The target was the N-terminal domain-containing protein of beta-catenin-like protein 1 from Pentapetalae, and the sequence used may cover just one domain. The site was largely helical, with hydrophobic side chains bordered by charged ones. All structures and binding effects described here were computed, and none were measured.

Target sequence: MLSFAFGVIPVSKKNKKKGFKEELEERLISLIASLFGGILRGSRRERLLIKFVEHECEKIDRLMELYMRYSNRVKAETERLNDIELDDLEMDEEEKYNRKLDSGLYTLQLIAVILGHLWTSEHPQMRARIELLLKQNKLSRKDVKDVLQEYHGNVGDLEGPEEKERAQSKIQKFISAF

Starting 72-residue minibinder: SEDERLERNARKAKQIVRAMSEAVKSGSKGPIEEIAALLKALEAGLAGANSEEEKERIKELLLQVAEALLDA

The two are predicted to dock like this:
């Protein structure tokens, strides 16, 4: 359940201090992902895509910087949870997922979705830029696919089973296109 | 009415852009929280829209907001 099913459940994160820039970036990521998901074709979609093409794909460079930031945070949290699980075999898988979401997986999954929209737009300049940046960070398209696969497997049904299926179908199309 | 809802939504979009300008200038967290609340309200307005025209108007507002925020 990647949506805000538990929305602002601010358990351990209520006391974390984010800079204003980081909070703004996360809100903007969420907005962009929602717009790509809700604007499927036409001039409005082209307007949004253009923001990622202009200035030699500068916004894609920024997306990749953010991708790495959240990927590293999720990796660190995953290692922490694995250490805990070695001492306690009863840790709930849903709790582990929720802790990963809070550590940065939520925003990471949204960035992966945005990259999926850019990739499936079939714009050669953007595809080439995404490939280059992944390689420079010692990643491949498989790494993005793995993020999307985890998202696909954890889509909640808070909006009902039909909306869950629609979300999973969209994610699967991205996975297949990478 | 639909016209009144659309006017309120247009004002929210304008407030987001203004709040972004204030956040950049001041470096404070208050304008960011205002942006988050206004975005949530616009998204709720989209979900509650009664007509396709109202939905398209709100999508346009959200896109304009995204364009402005990306430029910042």
């Amino acid at each position: 359940m990647l949506s805000f099913a538990f929305g602002v459940i601010p358990v351990s994160k209520k006391n974390k201090k984010k800079g204003f820039k980081e909070e703004l970036e996360e809100r903007l990521i969420s907005l962009i992902a929602s717009l790509f998901g809700g604007i499927l074709r036409g001039s409005r979609r082209e307007r949004l895509l253009i923001k990622f093409v202009e200035h030699e794909c500068e916004k894609i460079d920024r997306l990749m910087e953010l991708y790495m930031r959240y990927s590293n945070r999720v990796k660190a949290e995953t290692e922490r949870l694995n250490d805990i699980e070695l001492d306690d075999l009863e840790m709930d898988e849903e709790e582990k997922y929720n802790r990963k979401l809070d550590s940065g997986l939520y925003t990471l999954q949204l960035i992966a979705v945005i990259l999926g929209h850019l990739w499936t737009s079939e714009h050669p300049q953007m595809r080439a830029r995404i490939e280059l940046l992944l390689k420079q960070n010692k990643l491949s398209r498989k790494d993005v696919k793995d993020v999307l696969q985890e998202y696909h497997g954890n889509v909640g049904d808070l909006e009902g089973p039909e909306e869950k299926e629609r979300a999973q179908s969209k994610i699967q199309k991205f996975i297949s296109a990478f | 009415s639909e016209d009144e809802r659309l006017e309120r939504n247009a004002r929210k979009a304008k407030q987001i852009v203004r709040a972004m300008s204030e956040a950049v200038k001041s470096g404070s967290k208050g304008p960011i929280e205002e942006i988050a609340a206004l975005l949530k309200a616009l998204e709720a307005g989209l979900a509650g829209a009664n007509s396709e025209e109202e939905k398209e108007r709100i999508k346009e507002l959200l896109l304009q907001v995204a364009e402005a925020l990306l430029d910042a």

The site included target Phe20, Leu24, Leu28, Leu31, Ile32 and Leu48, along with the basic Arg27, Arg44, Arg47, Lys51 and Lys59. The binder met it mainly through helices 2 and 3. Every substitution was made in the binder, and each variant was compared with its parent, the best design up to that point.

## Variant 1

In p.Lys29Arg/p.Leu63Phe, the original helix 2 lysine grazed target Lys18 and Glu23, while the helix 3 leucine lay against target Arg44, Arg47 and Leu48. The variant ranked lower and was dropped. Arg29 reached target Phe20 and Phe63 kept the leucine's partners, but binder Glu67 traded its salt bridge with target Arg47 for one with Lys51. The bulkier ring may have disturbed its neighbours.

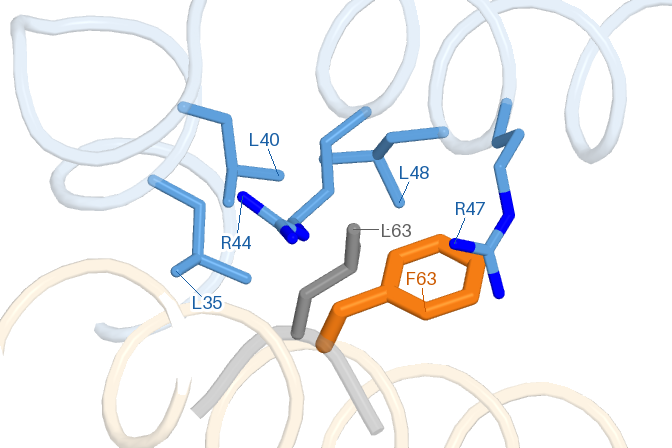
p.Leu63Phe near target Arg44, Arg47 and Leu48, with the old side chain gray, the new one orange and target residues blue. In every panel, a dashed line is a polar contact in that particular model; only those that persist from model to model count as bonds in the text.

## Variant 2

Both sites of p.Lys59Glu/p.Leu70Lys lay in helix 3. Binder Lys59 had hydrogen-bonded to the backbone of target Gly38, and Leu70 had nestled among target Leu28, Ile32, Lys51 and Lys59. The predicted effect was strongly negative. No reliable bound arrangement emerged, so new contacts could not be assigned. A positive charge would plausibly be unwelcome in a greasy pocket edged by lysines.

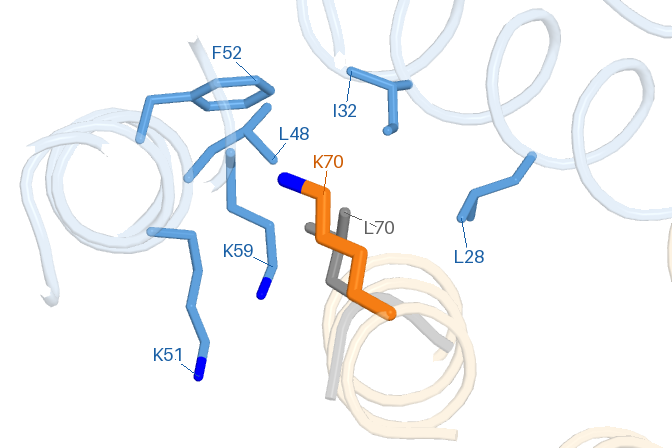
p.Leu70Lys with target Leu28, Ile32, Lys51 and Lys59.

## Variant 3

Before p.Val24Lys/p.Ala36Ile, the helix 1 valine only brushed target Phe20, and the helix 2 alanine touched target Arg27. The pair was predicted to improve binding, and this variant became the parent. Lys24 had no lasting partner, whereas Ile36 spread over target Phe20, Glu23 and Leu24. Binder Glu33 and Lys40 joined the interface as Met20 and Lys59 lost contacts. Broader hydrophobic packing at position 36 was the likeliest benefit, although neither substitution was tried alone.

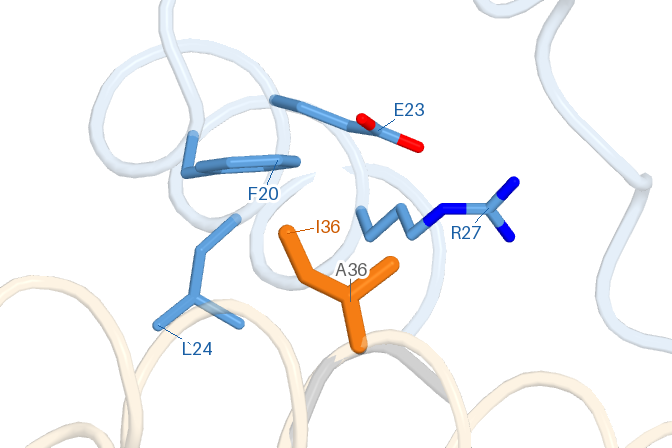
p.Ala36Ile with target Phe20, Glu23, Leu24 and Arg27, the old binder laid onto the new pose.

## Variant 4

Next came p.Ile32Tyr/p.Leu61Gly. Binder Ile32 in helix 2 had rested on target Phe20 and Leu24, while Leu61 in helix 3 had no consistent target contact. This design ranked far lower. Tyr32 added target Lys21 to the isoleucine's partners, and Gly61 stayed out of the interface. The contacts did not explain the fall, but glycine may have destabilized the helix.

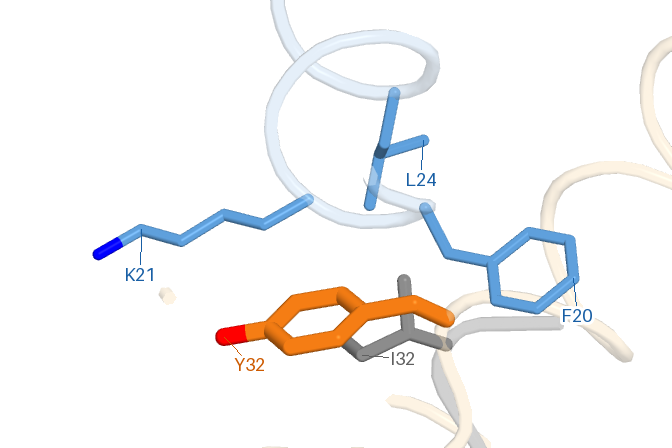
p.Ile32Tyr beside target Phe20, Lys21 and Leu24.

## Variant 5

In p.Ile32Tyr/p.Lys40Met, the same isoleucine was replaced together with a helix 2 lysine that leaned on target Arg27 despite their like charges. Binding was predicted to be impaired. Tyr32 again reached target Lys21, and Met40 kept the Arg27 contact without the repulsion. Since both looked harmless, a poor fit of the tyrosine was only a tentative explanation.

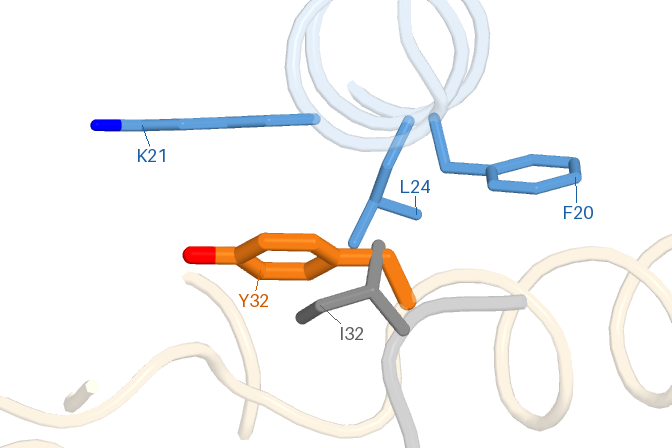
p.Ile32Tyr with target Phe20, Lys21 and Leu24.

## Variant 6

The pair p.Lys40Glu/p.Asp71Met removed the lysine beside target Arg27 and a helix 3 aspartate that formed a salt bridge with target Lys51, close to Glu54. A large negative effect was predicted. Glu40 paired with Arg27 but approached the like-charged target Glu23, and Met71 hardly reached Lys51. The new salt bridge apparently failed to offset the lost one and the added repulsion.

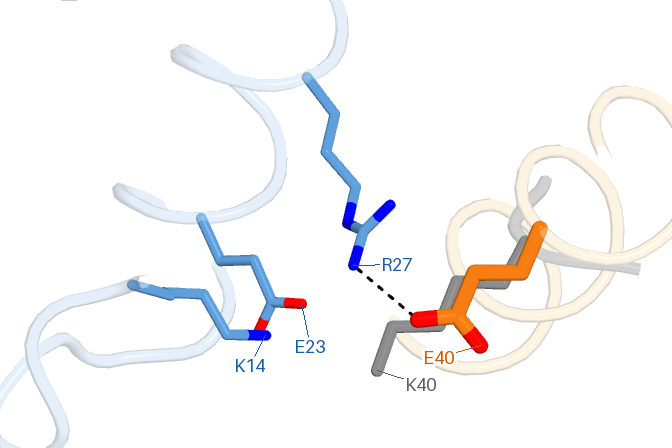
p.Lys40Glu among target Lys14, Glu23 and Arg27.

## Variant 7

Two helix 2 residues without persistent target contacts were changed in p.Lys29Glu/p.Ala37Arg. The variant ranked higher and took over as parent, retaining Lys24 and Ile36. Glu29 settled against target Phe20 and binder Ile32 gained target Lys21, while Arg37 found no regular partner. Glutamate may have suited this lysine-rich stretch of the target, but the contributions of the two substitutions could not be separated.

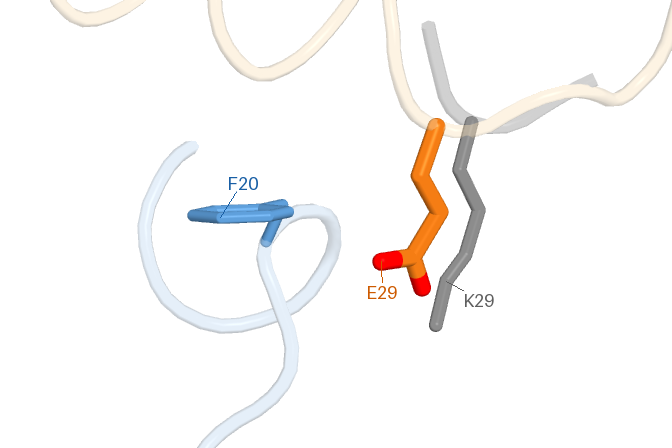
p.Lys29Glu next to target Phe20.

## Variant 8

In helix 3, p.Ala66Glu/p.Leu70Phe replaced an alanine facing target Leu31 and the leucine held by target Leu28, Ile32, Lys51 and Lys59. It ranked far below the parent. Glu66 pushed in among target Leu31, Ile32 and Leu35, while Phe70 gained target Phe52 but lost Leu28. Burying a carboxylate among hydrophobic residues was probably costly, and the ring may have fitted poorly too.

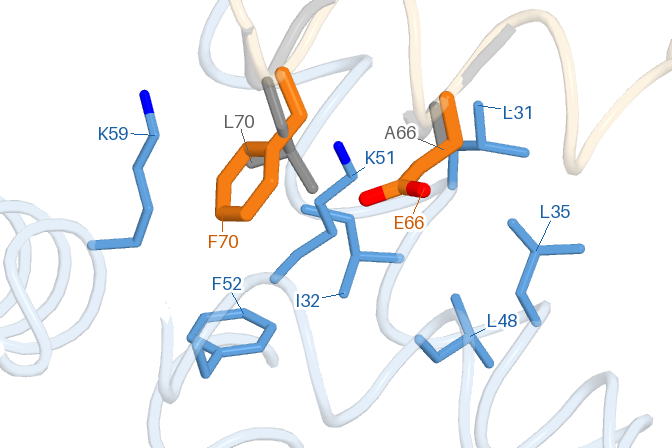
p.Ala66Glu/p.Leu70Phe with target Leu31, Ile32, Leu35, Lys51 and Phe52.

## Variant 9

With p.Ala66Asp/p.Glu67Met, the alanine on target Leu31 changed along with its neighbour, which had bridged to target Arg47 and touched Lys51. The substitutions were predicted to impair binding severely. Asp66 sat against target Leu31 and Leu35, and Met67 touched Arg47 and Lys51 without a salt bridge. Charge had seemingly been added where it was unwanted and removed where it was useful.

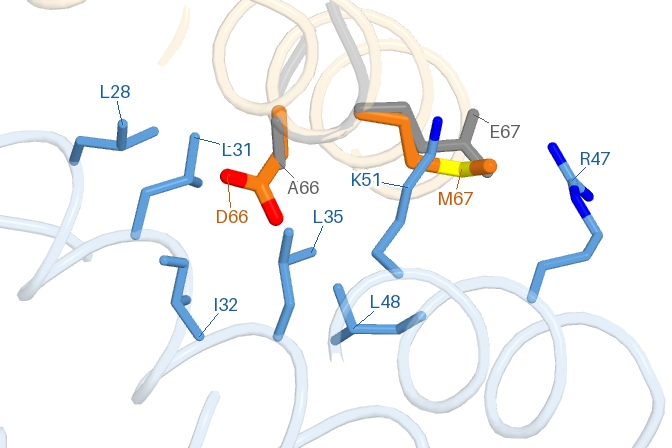
p.Ala66Asp/p.Glu67Met near target Leu31, Leu35, Arg47 and Lys51.

## Variant 10

In the parent of p.Glu29Lys/p.Ile36Glu, Glu29 touched target Phe20, and Ile36 covered target Phe20, Glu23, Leu24 and Arg27. The predicted effect was sharply negative. Lys29 formed a salt bridge with target Glu23, but Glu36 merely skimmed Arg27, and binder Ile32, Glu33 and Ile35 each lost a contact. Helix 2 appeared to loosen without its hydrophobic anchor.

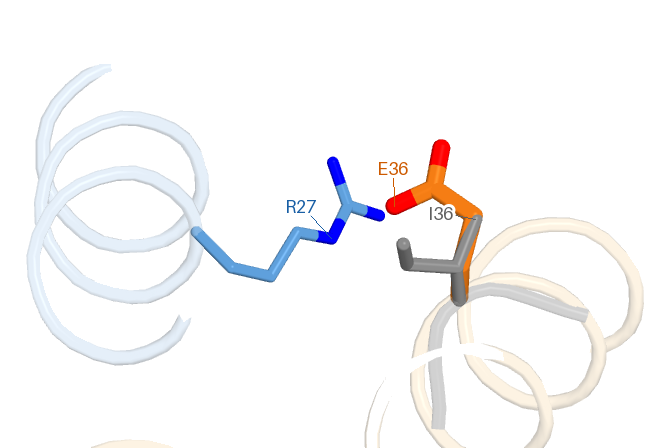
p.Ile36Glu by target Arg27, the old binder laid onto the new pose.

## Variant 11

The substitutions p.Ile36Val/p.Leu70Tyr altered that same isoleucine and the leucine seated against target Leu28, Ile32, Lys51 and Lys59. The result ranked much lower. Val36 retained only target Arg27, whereas Tyr70 kept the leucine's partners and added target Phe52. Valine was probably too short to reach Phe20 and Leu24, and tyrosine may have crowded its pocket.

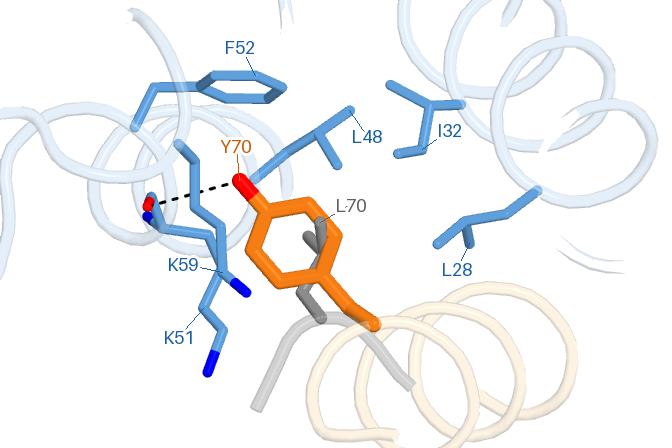
p.Leu70Tyr among target Leu28, Ile32, Lys51, Phe52 and Lys59.

## Variant 12

For p.Ile36Leu/p.Glu56Lys, the isoleucine spanning target Phe20 to Arg27 was exchanged along with a helix 3 glutamate that held target Arg44 by a salt bridge and a backbone hydrogen bond. Predicted binding was greatly impaired. Leu36 preserved all the isoleucine's partners, but Lys56 scarcely met Arg44. The charge reversal was the more likely cause, though a cost from leucine's different shape was not excluded.

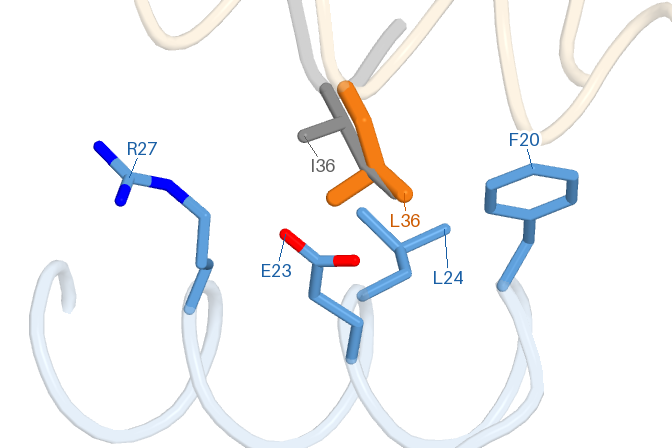
p.Ile36Leu with target Phe20, Glu23, Leu24 and Arg27.

## Variant 13

Two helix 3 side chains were shortened in p.Leu62Val/p.Val65Ala. The leucine had pressed on target Leu31, which the valine only grazed. This variant fell far lower in rank. Val62 touched target Leu31 and Leu35, but Ala65 had no lasting contact and binder Ala66 lost Leu31. The smaller residues may have left this patch, or the binder's own core, underpacked.

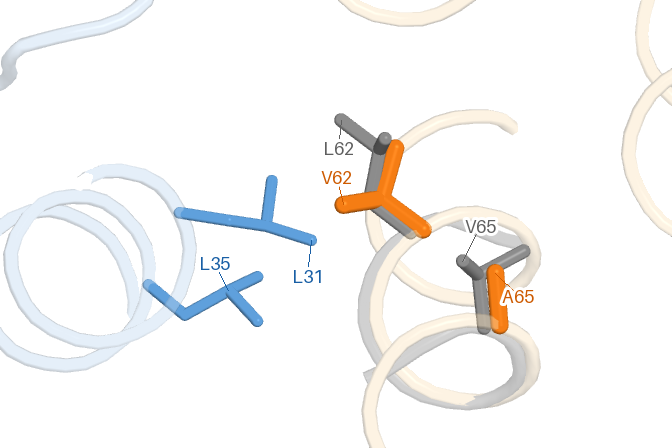
p.Leu62Val/p.Val65Ala opposite target Leu31 and Leu35.

## Variant 14

In p.Leu39Ala/p.Ala66Met, the helix 2 leucine had been in light contact with target Arg27 and Leu31, and the alanine had faced Leu31. The predicted effect was negative. Ala39 touched Arg27, Met66 extended across target Leu31, Ile32, Leu35 and Leu48, and binder Ile36 lost Arg27. Methionine matched the hydrophobic surface, but its bulk or the loss of the leucine may have shifted the helices.

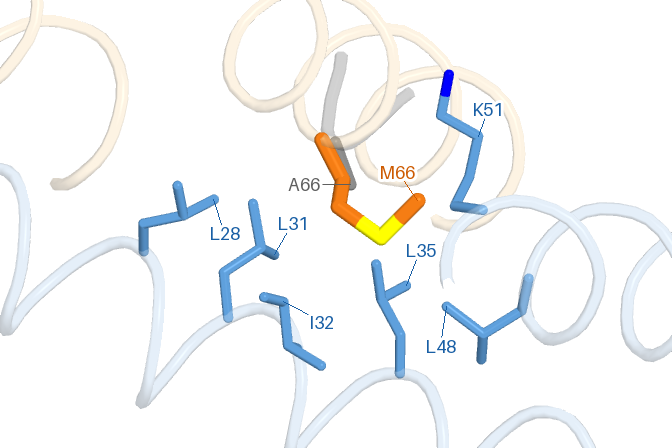
p.Ala66Met among target Leu31, Ile32, Leu35 and Leu48.

## Variant 15

Within helix 3, p.Glu60Asp/p.Val65Pro replaced a glutamate paired with target Arg47 and the valine at the edge of target Leu31. It ranked below the parent. Asp60 bridged to target Arg44 instead, Pro65 had no stable partner, and binder Ile32, Ile35 and Ile36 each shed a contact. Proline lacks the backbone NH that a helix needs and may have distorted the binder.

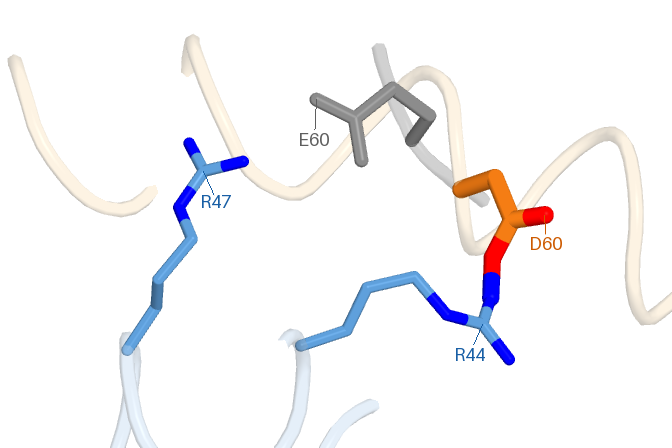
p.Glu60Asp with target Arg44 and Arg47.

## Variant 16

The pair p.Ile32Tyr/p.Lys40Met recurred on the newer parent, where Ile32 already touched target Phe20, Lys21 and Leu24, and Lys40 still lay on target Arg27. Once more it was predicted to impair binding. Tyr32 and Met40 kept those partners, while binder Glu29 lost target Phe20. The tyrosine possibly crowded that region, though the contacts gave no clear cause.

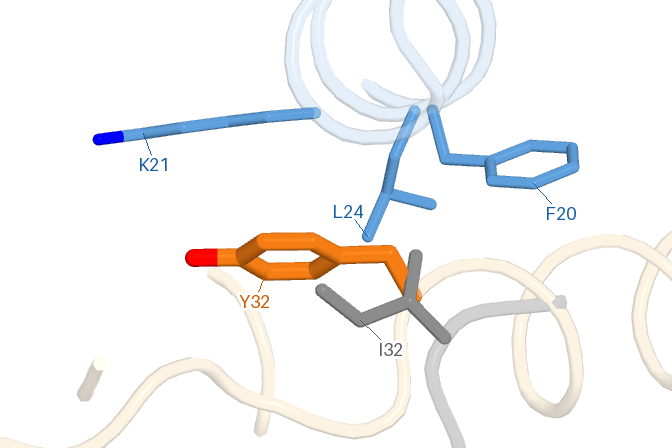
p.Ile32Tyr against target Phe20, Lys21 and Leu24.

## The final design and what the predictions favored

The best design was variant 7, carrying p.Val24Lys/p.Lys29Glu/p.Ala36Ile/p.Ala37Arg. It ranked far higher than the starting binder, and its interface was predicted with confidence.

Final sequence: SEDERLERNARKAKQIVRAMSEAKKSGSEGPIEEIIRLLKALEAGLAGANSEEEKERIKELLLQVAEALLDA

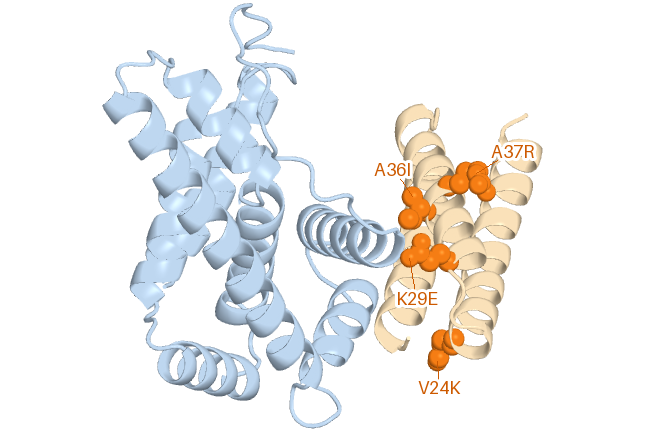
The final complex, with the target pale blue, the binder pale orange and side chains that differ from the start as orange spheres.

Substitutions came in pairs, so preferences at single positions remained inferences. On binder helix 2, the predictions favored isoleucines at 32, 35 and 36 over the target's Phe20 and Leu24 patch, with Glu29 and Glu33 alongside Phe20. Position 36 seemed to need a hydrophobic side chain longer than valine.

On binder helix 3, they favored leucines at 62, 63, 69 and 70 and a small alanine at 66 against target Leu28, Leu31, Ile32 and Leu48. Acidic residues lined the edge: binder Glu56 paired with target Arg44, Glu60 and Glu67 with Arg47, and Asp71 with Lys51.

The changes to avoid, by these predictions, were charges at binder positions 36, 66 or 70, aromatic rings at 32, 63 or 70, loss of the edge acids, and glycine or proline within helix 3. Extra contacts alone did not earn a higher rank, and the predictions favored snug aliphatic packing bordered by acids facing the target's arginines and lysines.